# Reading a nanobody interface with an anti-sigma factor antagonist

An asparagine sits in a short loop between helical stretches of our target, the anti-sigma factor antagonist from Selenomonadaceae. The site around it combines leucines with acidic and basic side chains. Our binder is a nanobody of 115 residues. All structures and binding outcomes here are computed predictions, with no affinity measurements behind them.

Target sequence: MEKLQISTNEMNGWHILSLSGSLDRMTSEETGKRGEELQQDIEKIAMDLSGLEYISSAGIRVLLKLAKKAKADGKKYAICGATGFVKEVLEDANMDVLVDMFDSTDQLS

Starting nanobody: QLQLVESGGGLVQAGGSMRLSCAASRNIIDWAYGWHRQAPGKQRELVAKIVGTSTYYADSVKGRFTISRDNTKNTVYLQMNSLKVEDTAVYYCAALDAATFDSYWGQGTQVTVSS

Residues are numbered sequentially along each chain, without an antibody numbering scheme. At the start, that asparagine, target Asn94, touches binder Ser103 in the CDR3 loop and Trp105 in the framework. Binder Leu96 and Phe101, both in CDR3, rest against target leucines, while binder His36, Arg44 and Lys49 meet target aspartates.

Each round is compared with the parent sequence, meaning the best design so far.

## Round 1: Ser103Asn

What happens when this CDR3 serine becomes an amide?

Prediction: Binding is essentially unchanged, and the parent sequence stays. Serine touches target Ala93 and hydrogen bonds to Asn94. Asparagine lies against both and bonds to the backbone of target Asp92, apparently an even trade.

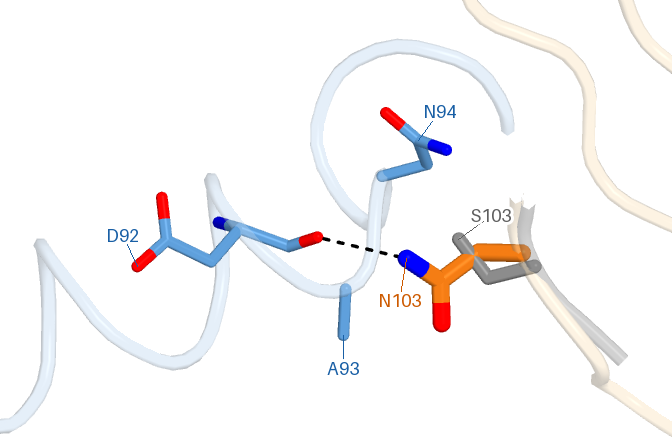
Ser103Asn beside target Asp92, Ala93 and Asn94, with the old side chain gray, the new one orange and target residues blue. Dashes in these pictures mark polar contacts in a single prediction; the text follows the consensus of the predictions, so the two can differ.

## Round 2: Ser103Arg

How does a long, positive side chain fare here?

Prediction: The modelled interface deteriorates sharply, so serine stays. The variant cannot be placed reliably, leaving its contacts unknown. Arginine may be too bulky for serine's place beside target Ala93 and Asn94.

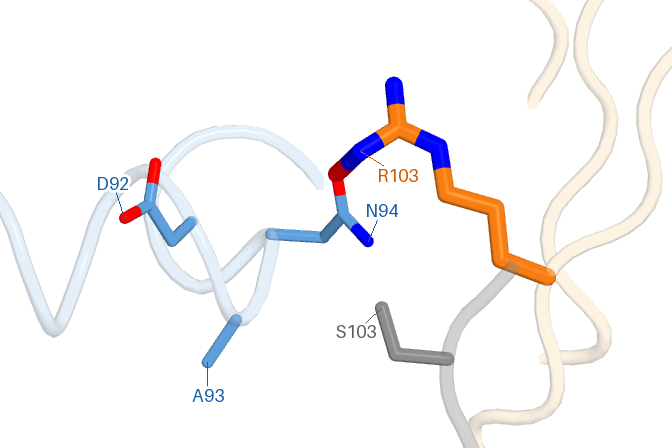
Ser103Arg with target Asp92, Ala93 and Asn94.

## Round 3: Leu96His + Ser103Asn

What if the asparagine is paired with a histidine elsewhere in CDR3?

Prediction: This is expected to be a much weaker binder, and the pair is dropped. The parent's Leu96 touches target Leu98, whereas the variant has no dependable binding geometry. Since Ser103Asn alone is neutral, suspicion falls on placing polar histidine at a hydrophobic contact.

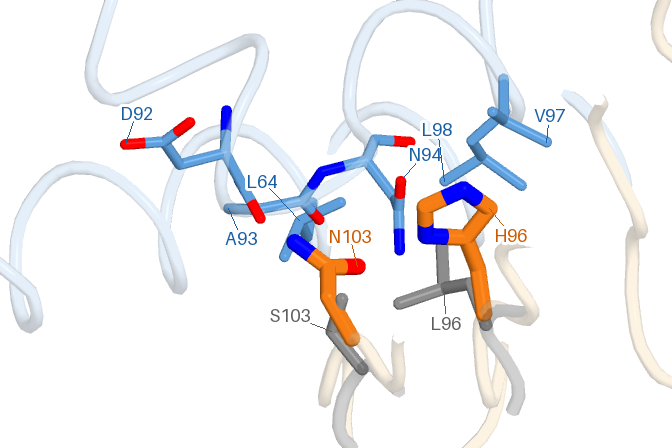
Leu96His + Ser103Asn laid onto the parent's pose, near target Leu64, Asn94 and Leu98.

## Round 4: Ala99Asp

What does a negative charge do in the middle of CDR3?

Prediction: The modelled interface improves. Alanine only grazes target Lys68, but aspartate forms a salt bridge with it, which probably explains the gain. Ala99Asp enters the parent sequence.

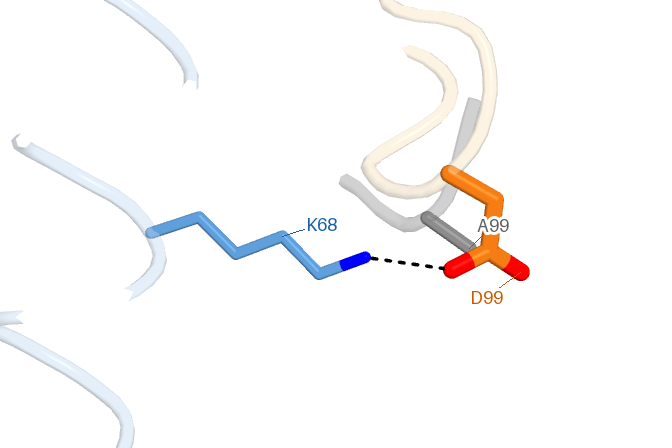
Ala99Asp with target Lys68.

## Round 5: Leu96Ile + Phe101Asp

What follows from reshaping one CDR3 hydrophobe and making another acidic?

Prediction: There is a large predicted loss, and neither mutation is kept. In the parent, Leu96 contacts target Asn94 and Leu98, while Phe101 lies across target Leu64, Lys65 and Lys68. The variant's placement is uncertain. Lost nonpolar packing is a plausible cause, but the two mutations cannot be separated.

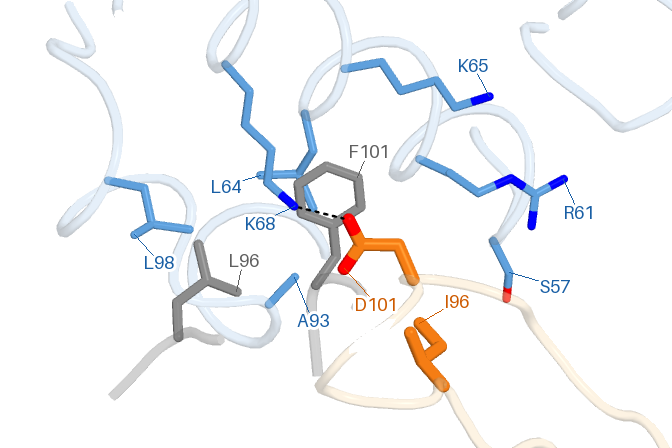
Leu96Ile + Phe101Asp with target Leu64, Lys65, Lys68 and Leu98.

## Round 6: Leu96Met

How does flexible methionine compare with leucine?

Prediction: The modelled interface holds about level, and leucine stays. Methionine keeps the contacts with target Asn94 and Leu98 and also reaches Leu64. Binder Asp99 gains a backbone hydrogen bond, while binder Ala95, Ala98 and Thr100 lose theirs, so the changes may cancel.

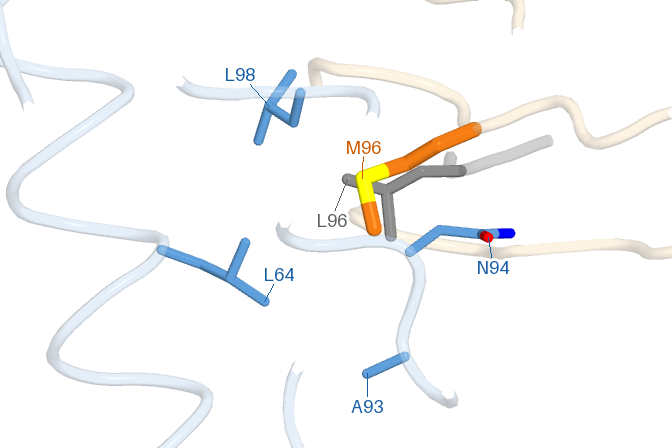
Leu96Met with target Leu64, Asn94 and Leu98.

## Round 7: Phe101Asn + Ser103Thr

What if the CDR3 ring becomes an amide and the serine gains a methyl group?

Prediction: Predicted binding is far weaker, so both are set aside. No trustworthy arrangement emerges. Asparagine may fail to replace the ring's packing on target Leu64, Lys65 and Lys68, or threonine may disturb serine's hydrogen bonds to target Asp92 and Asn94.

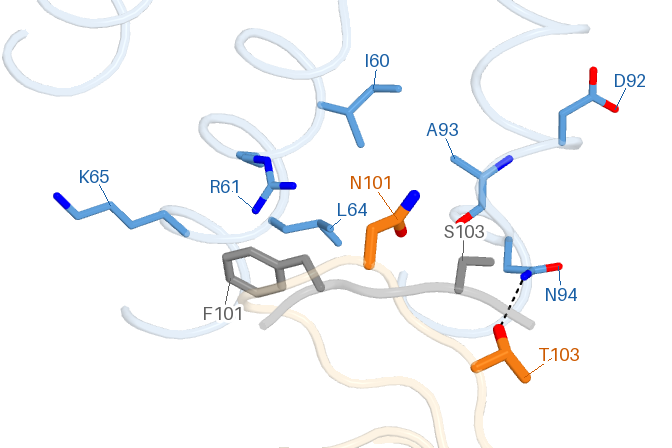
Phe101Asn + Ser103Thr with target Leu64, Lys65, Asp92 and Asn94.

## Round 8: Ser103Asp

How does an acid behave at binder position 103?

Prediction: A much weaker binder is expected, and serine remains. The variant's contacts cannot be assigned with confidence. Serine and asparagine can both donate a hydrogen bond to the backbone of target Asp92. Aspartate cannot, and the nearby target acids may also repel it.

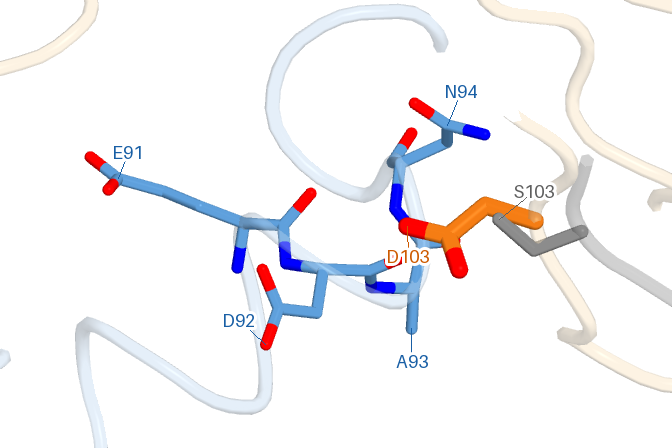
Ser103Asp laid onto the parent's pose, near target Glu91, Asp92, Ala93 and Asn94.

## Round 9: Ala98Leu

What comes of enlarging this CDR3 alanine?

Prediction: Predicted binding is stronger. Leucine preserves alanine's backbone hydrogen bond to target Lys68 and adds packing against target Lys68 and Leu98. Binder Trp105 also gains contact with target Asp92. Covering more nonpolar surface is the likely benefit, and Ala98Leu is carried forward.

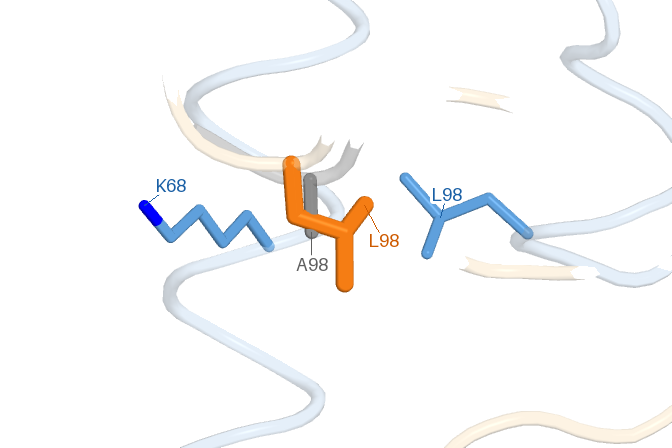
Binder Ala98Leu with target Lys68 and Leu98.

## Round 10: Ala94His

What does a larger residue do at the base of CDR3?

Prediction: The modelled interface deteriorates greatly, and alanine is retained. Both residues only brush target Asn94, but the nanobody now sits differently on the target. That local contact does not explain the loss.

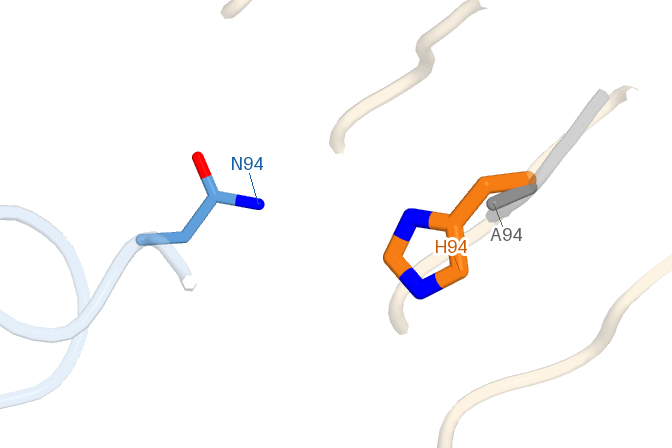
Binder Ala94His near target Asn94, with the parent laid onto the new pose.

## Round 11: Phe101Ile

How does an aliphatic side chain compare with the aromatic ring?

Prediction: The result is a predicted loss, so phenylalanine stays. Isoleucine still touches target Leu64 and Lys65 but loses Lys68, and binder Asp99 loses its salt bridge to that lysine. The broader ring may help hold the lysine in position.

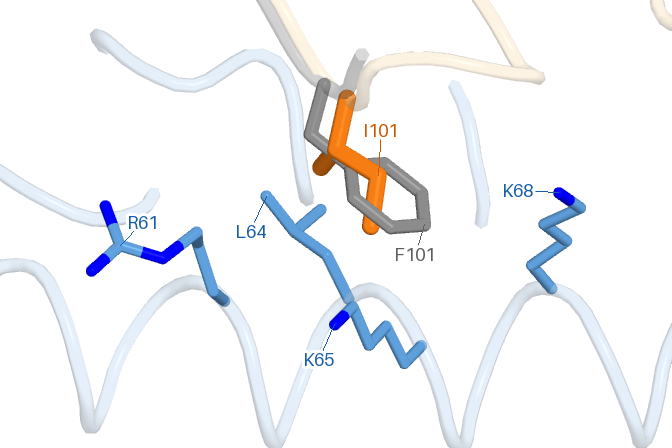
Phe101Ile with target Leu64, Lys65 and Lys68.

## Round 12: Leu98Glu

What if binder Leu98 takes on a negative charge?

Prediction: This variant is expected to be a weaker binder and is not kept. Glutamate retains the backbone bond to target Lys68 and the contact with target Leu98. It gives up packing on Lys68 and forms a salt bridge with target Lys71, which apparently does not repay the lost nonpolar contact.

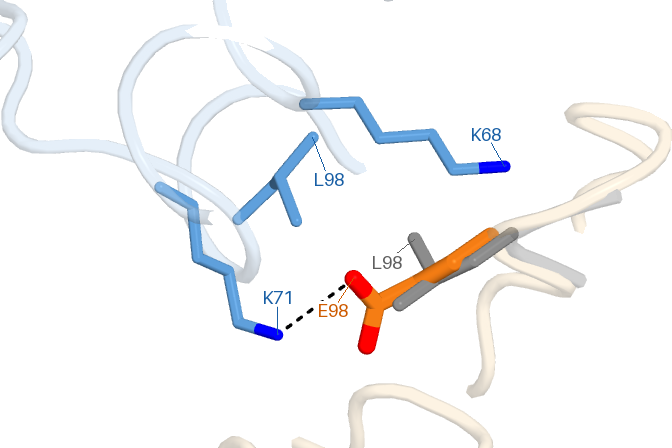
Binder Leu98Glu with target Lys68, Lys71 and Leu98.

## Round 13: Leu96Thr

How does a shorter, hydroxyl-bearing residue fare at binder position 96?

Prediction: The predicted loss is large, and leucine remains. The complex is too uncertain for its contacts to be read. Threonine may be too short and polar to reproduce leucine's fit against target Asn94 and Leu98.

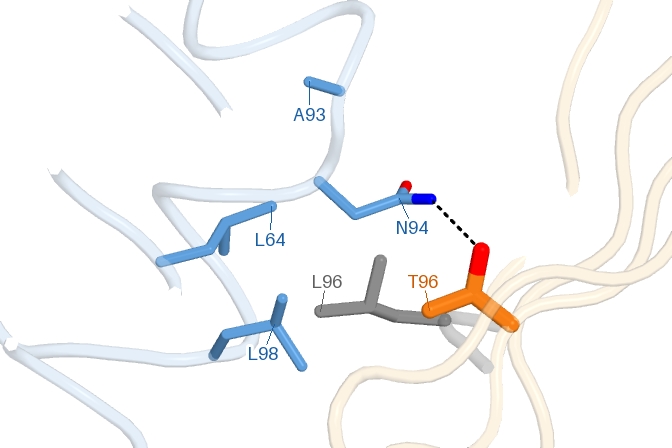
Leu96Thr with target Leu64, Asn94 and Leu98.

## Round 14: Tyr33Met + Ser54Asp

What happens when CDR1 and CDR2 change together?

Prediction: The pair brings a predicted gain and joins the parent sequence. In CDR1, methionine makes as little contact with target Val97 as tyrosine does. In CDR2, aspartate turns serine's marginal contact with target Lys71 into a salt bridge. Binder Tyr104 also gains a backbone hydrogen bond to target Asn94. The salt bridge is a plausible contributor, but neither mutation is tested alone.

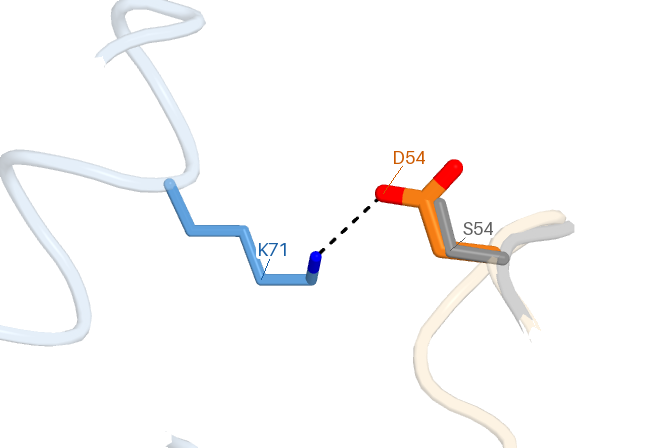
Ser54Asp with target Lys71.

## Round 15: Leu96Met

How does methionine behave in the current parent sequence?

Prediction: Predicted binding is much weaker, so leucine stays. Here leucine contacts target Leu98, while methionine reaches target Leu64, Asn94 and Leu98, just as in the neutral round 6. These contacts do not explain the difference. The mutations adopted since then may leave the loop less able to accommodate methionine.

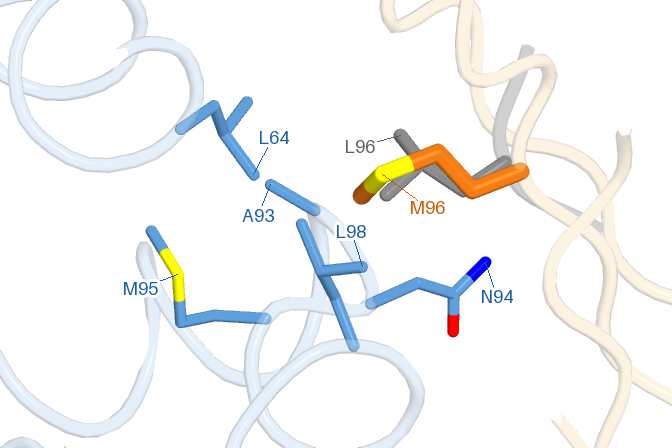
Leu96Met with target Leu64, Asn94, Met95 and Leu98.

## Round 16: Leu96Ser

What does a small, polar side chain do in the same place?

Prediction: The modelled interface deteriorates markedly, and the mutation is dropped. Like leucine, serine touches target Leu98, and binder Trp105 gains a hydrogen bond to target Asn94. However, binder Val51 and Asp54 lose their contacts with target Lys71, and binder Leu98 loses its backbone bond to target Lys68. Leucine's bulk may therefore support neighbouring parts of the interface.

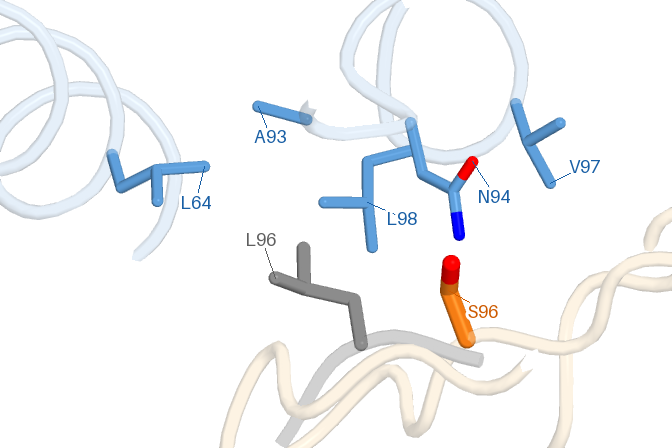
Leu96Ser with target Leu64, Asn94, Val97 and Leu98.

## Round 17: Leu96His

What is the effect of histidine on its own?

Prediction: A far weaker binder is expected, and the parent sequence stands. With no reliable placement, we cannot tell what replaces leucine's contact with target Leu98. The result supports the inference from round 3 that a polar ring suits this spot poorly.

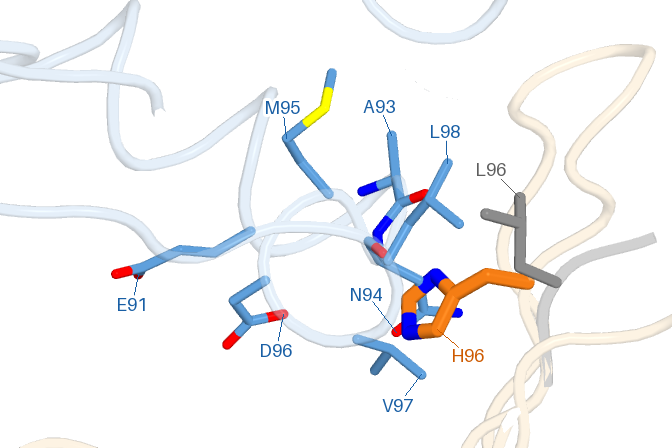
Leu96His laid onto the parent's pose, near target Asn94, Val97 and Leu98.

## The resulting design

The best design carries Tyr33Met + Ser54Asp + Ala98Leu + Ala99Asp. Its interface is modelled with confidence, and its predicted binding is far stronger than that of the start.

Final nanobody: QLQLVESGGGLVQAGGSMRLSCAASRNIIDWAMGWHRQAPGKQRELVAKIVGTDTYYADSVKGRFTISRDNTKNTVYLQMNSLKVEDTAVYYCAALDLDTFDSYWGQGTQVTVSS

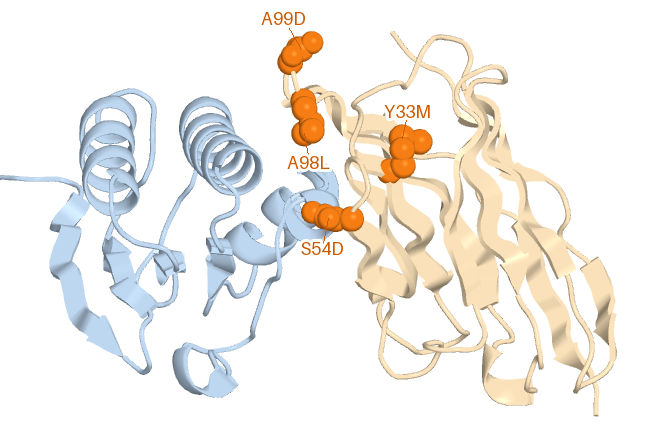
The whole final complex, with the target pale blue, the binder pale orange and side chains that differ from the start as orange spheres.

## What this target wants from a binder

The predictions favor a hydrophobic CDR3 centre. Binder Leu96 and Leu98 meet target Leu98, and the ring of binder Phe101 spans target Leu64, Lys65 and Lys68. Beside this centre, they favor acids facing lysines: binder Asp99 with target Lys68, and binder Asp54, assessed only together with Met33, with target Lys71.

Near target Asn94, a small, neutral hydrogen bond donor, serine or asparagine, suits binder position 103. Binder His36, Arg44 and Lys49 pair with target Asp96, Asp92 and Asp100 respectively, binder Asp102 pairs with target Arg61, and binder Trp105 rests on target Asn94, although none of these positions is varied.

The predictions argue against arginine or aspartate at binder position 103, histidine at 94, glutamate at 98, loss of the ring at 101 and polar residues at 96. Even methionine at 96 is tolerated in only one of two backgrounds, so a neutral mutation needs checking again whenever the parent sequence changes.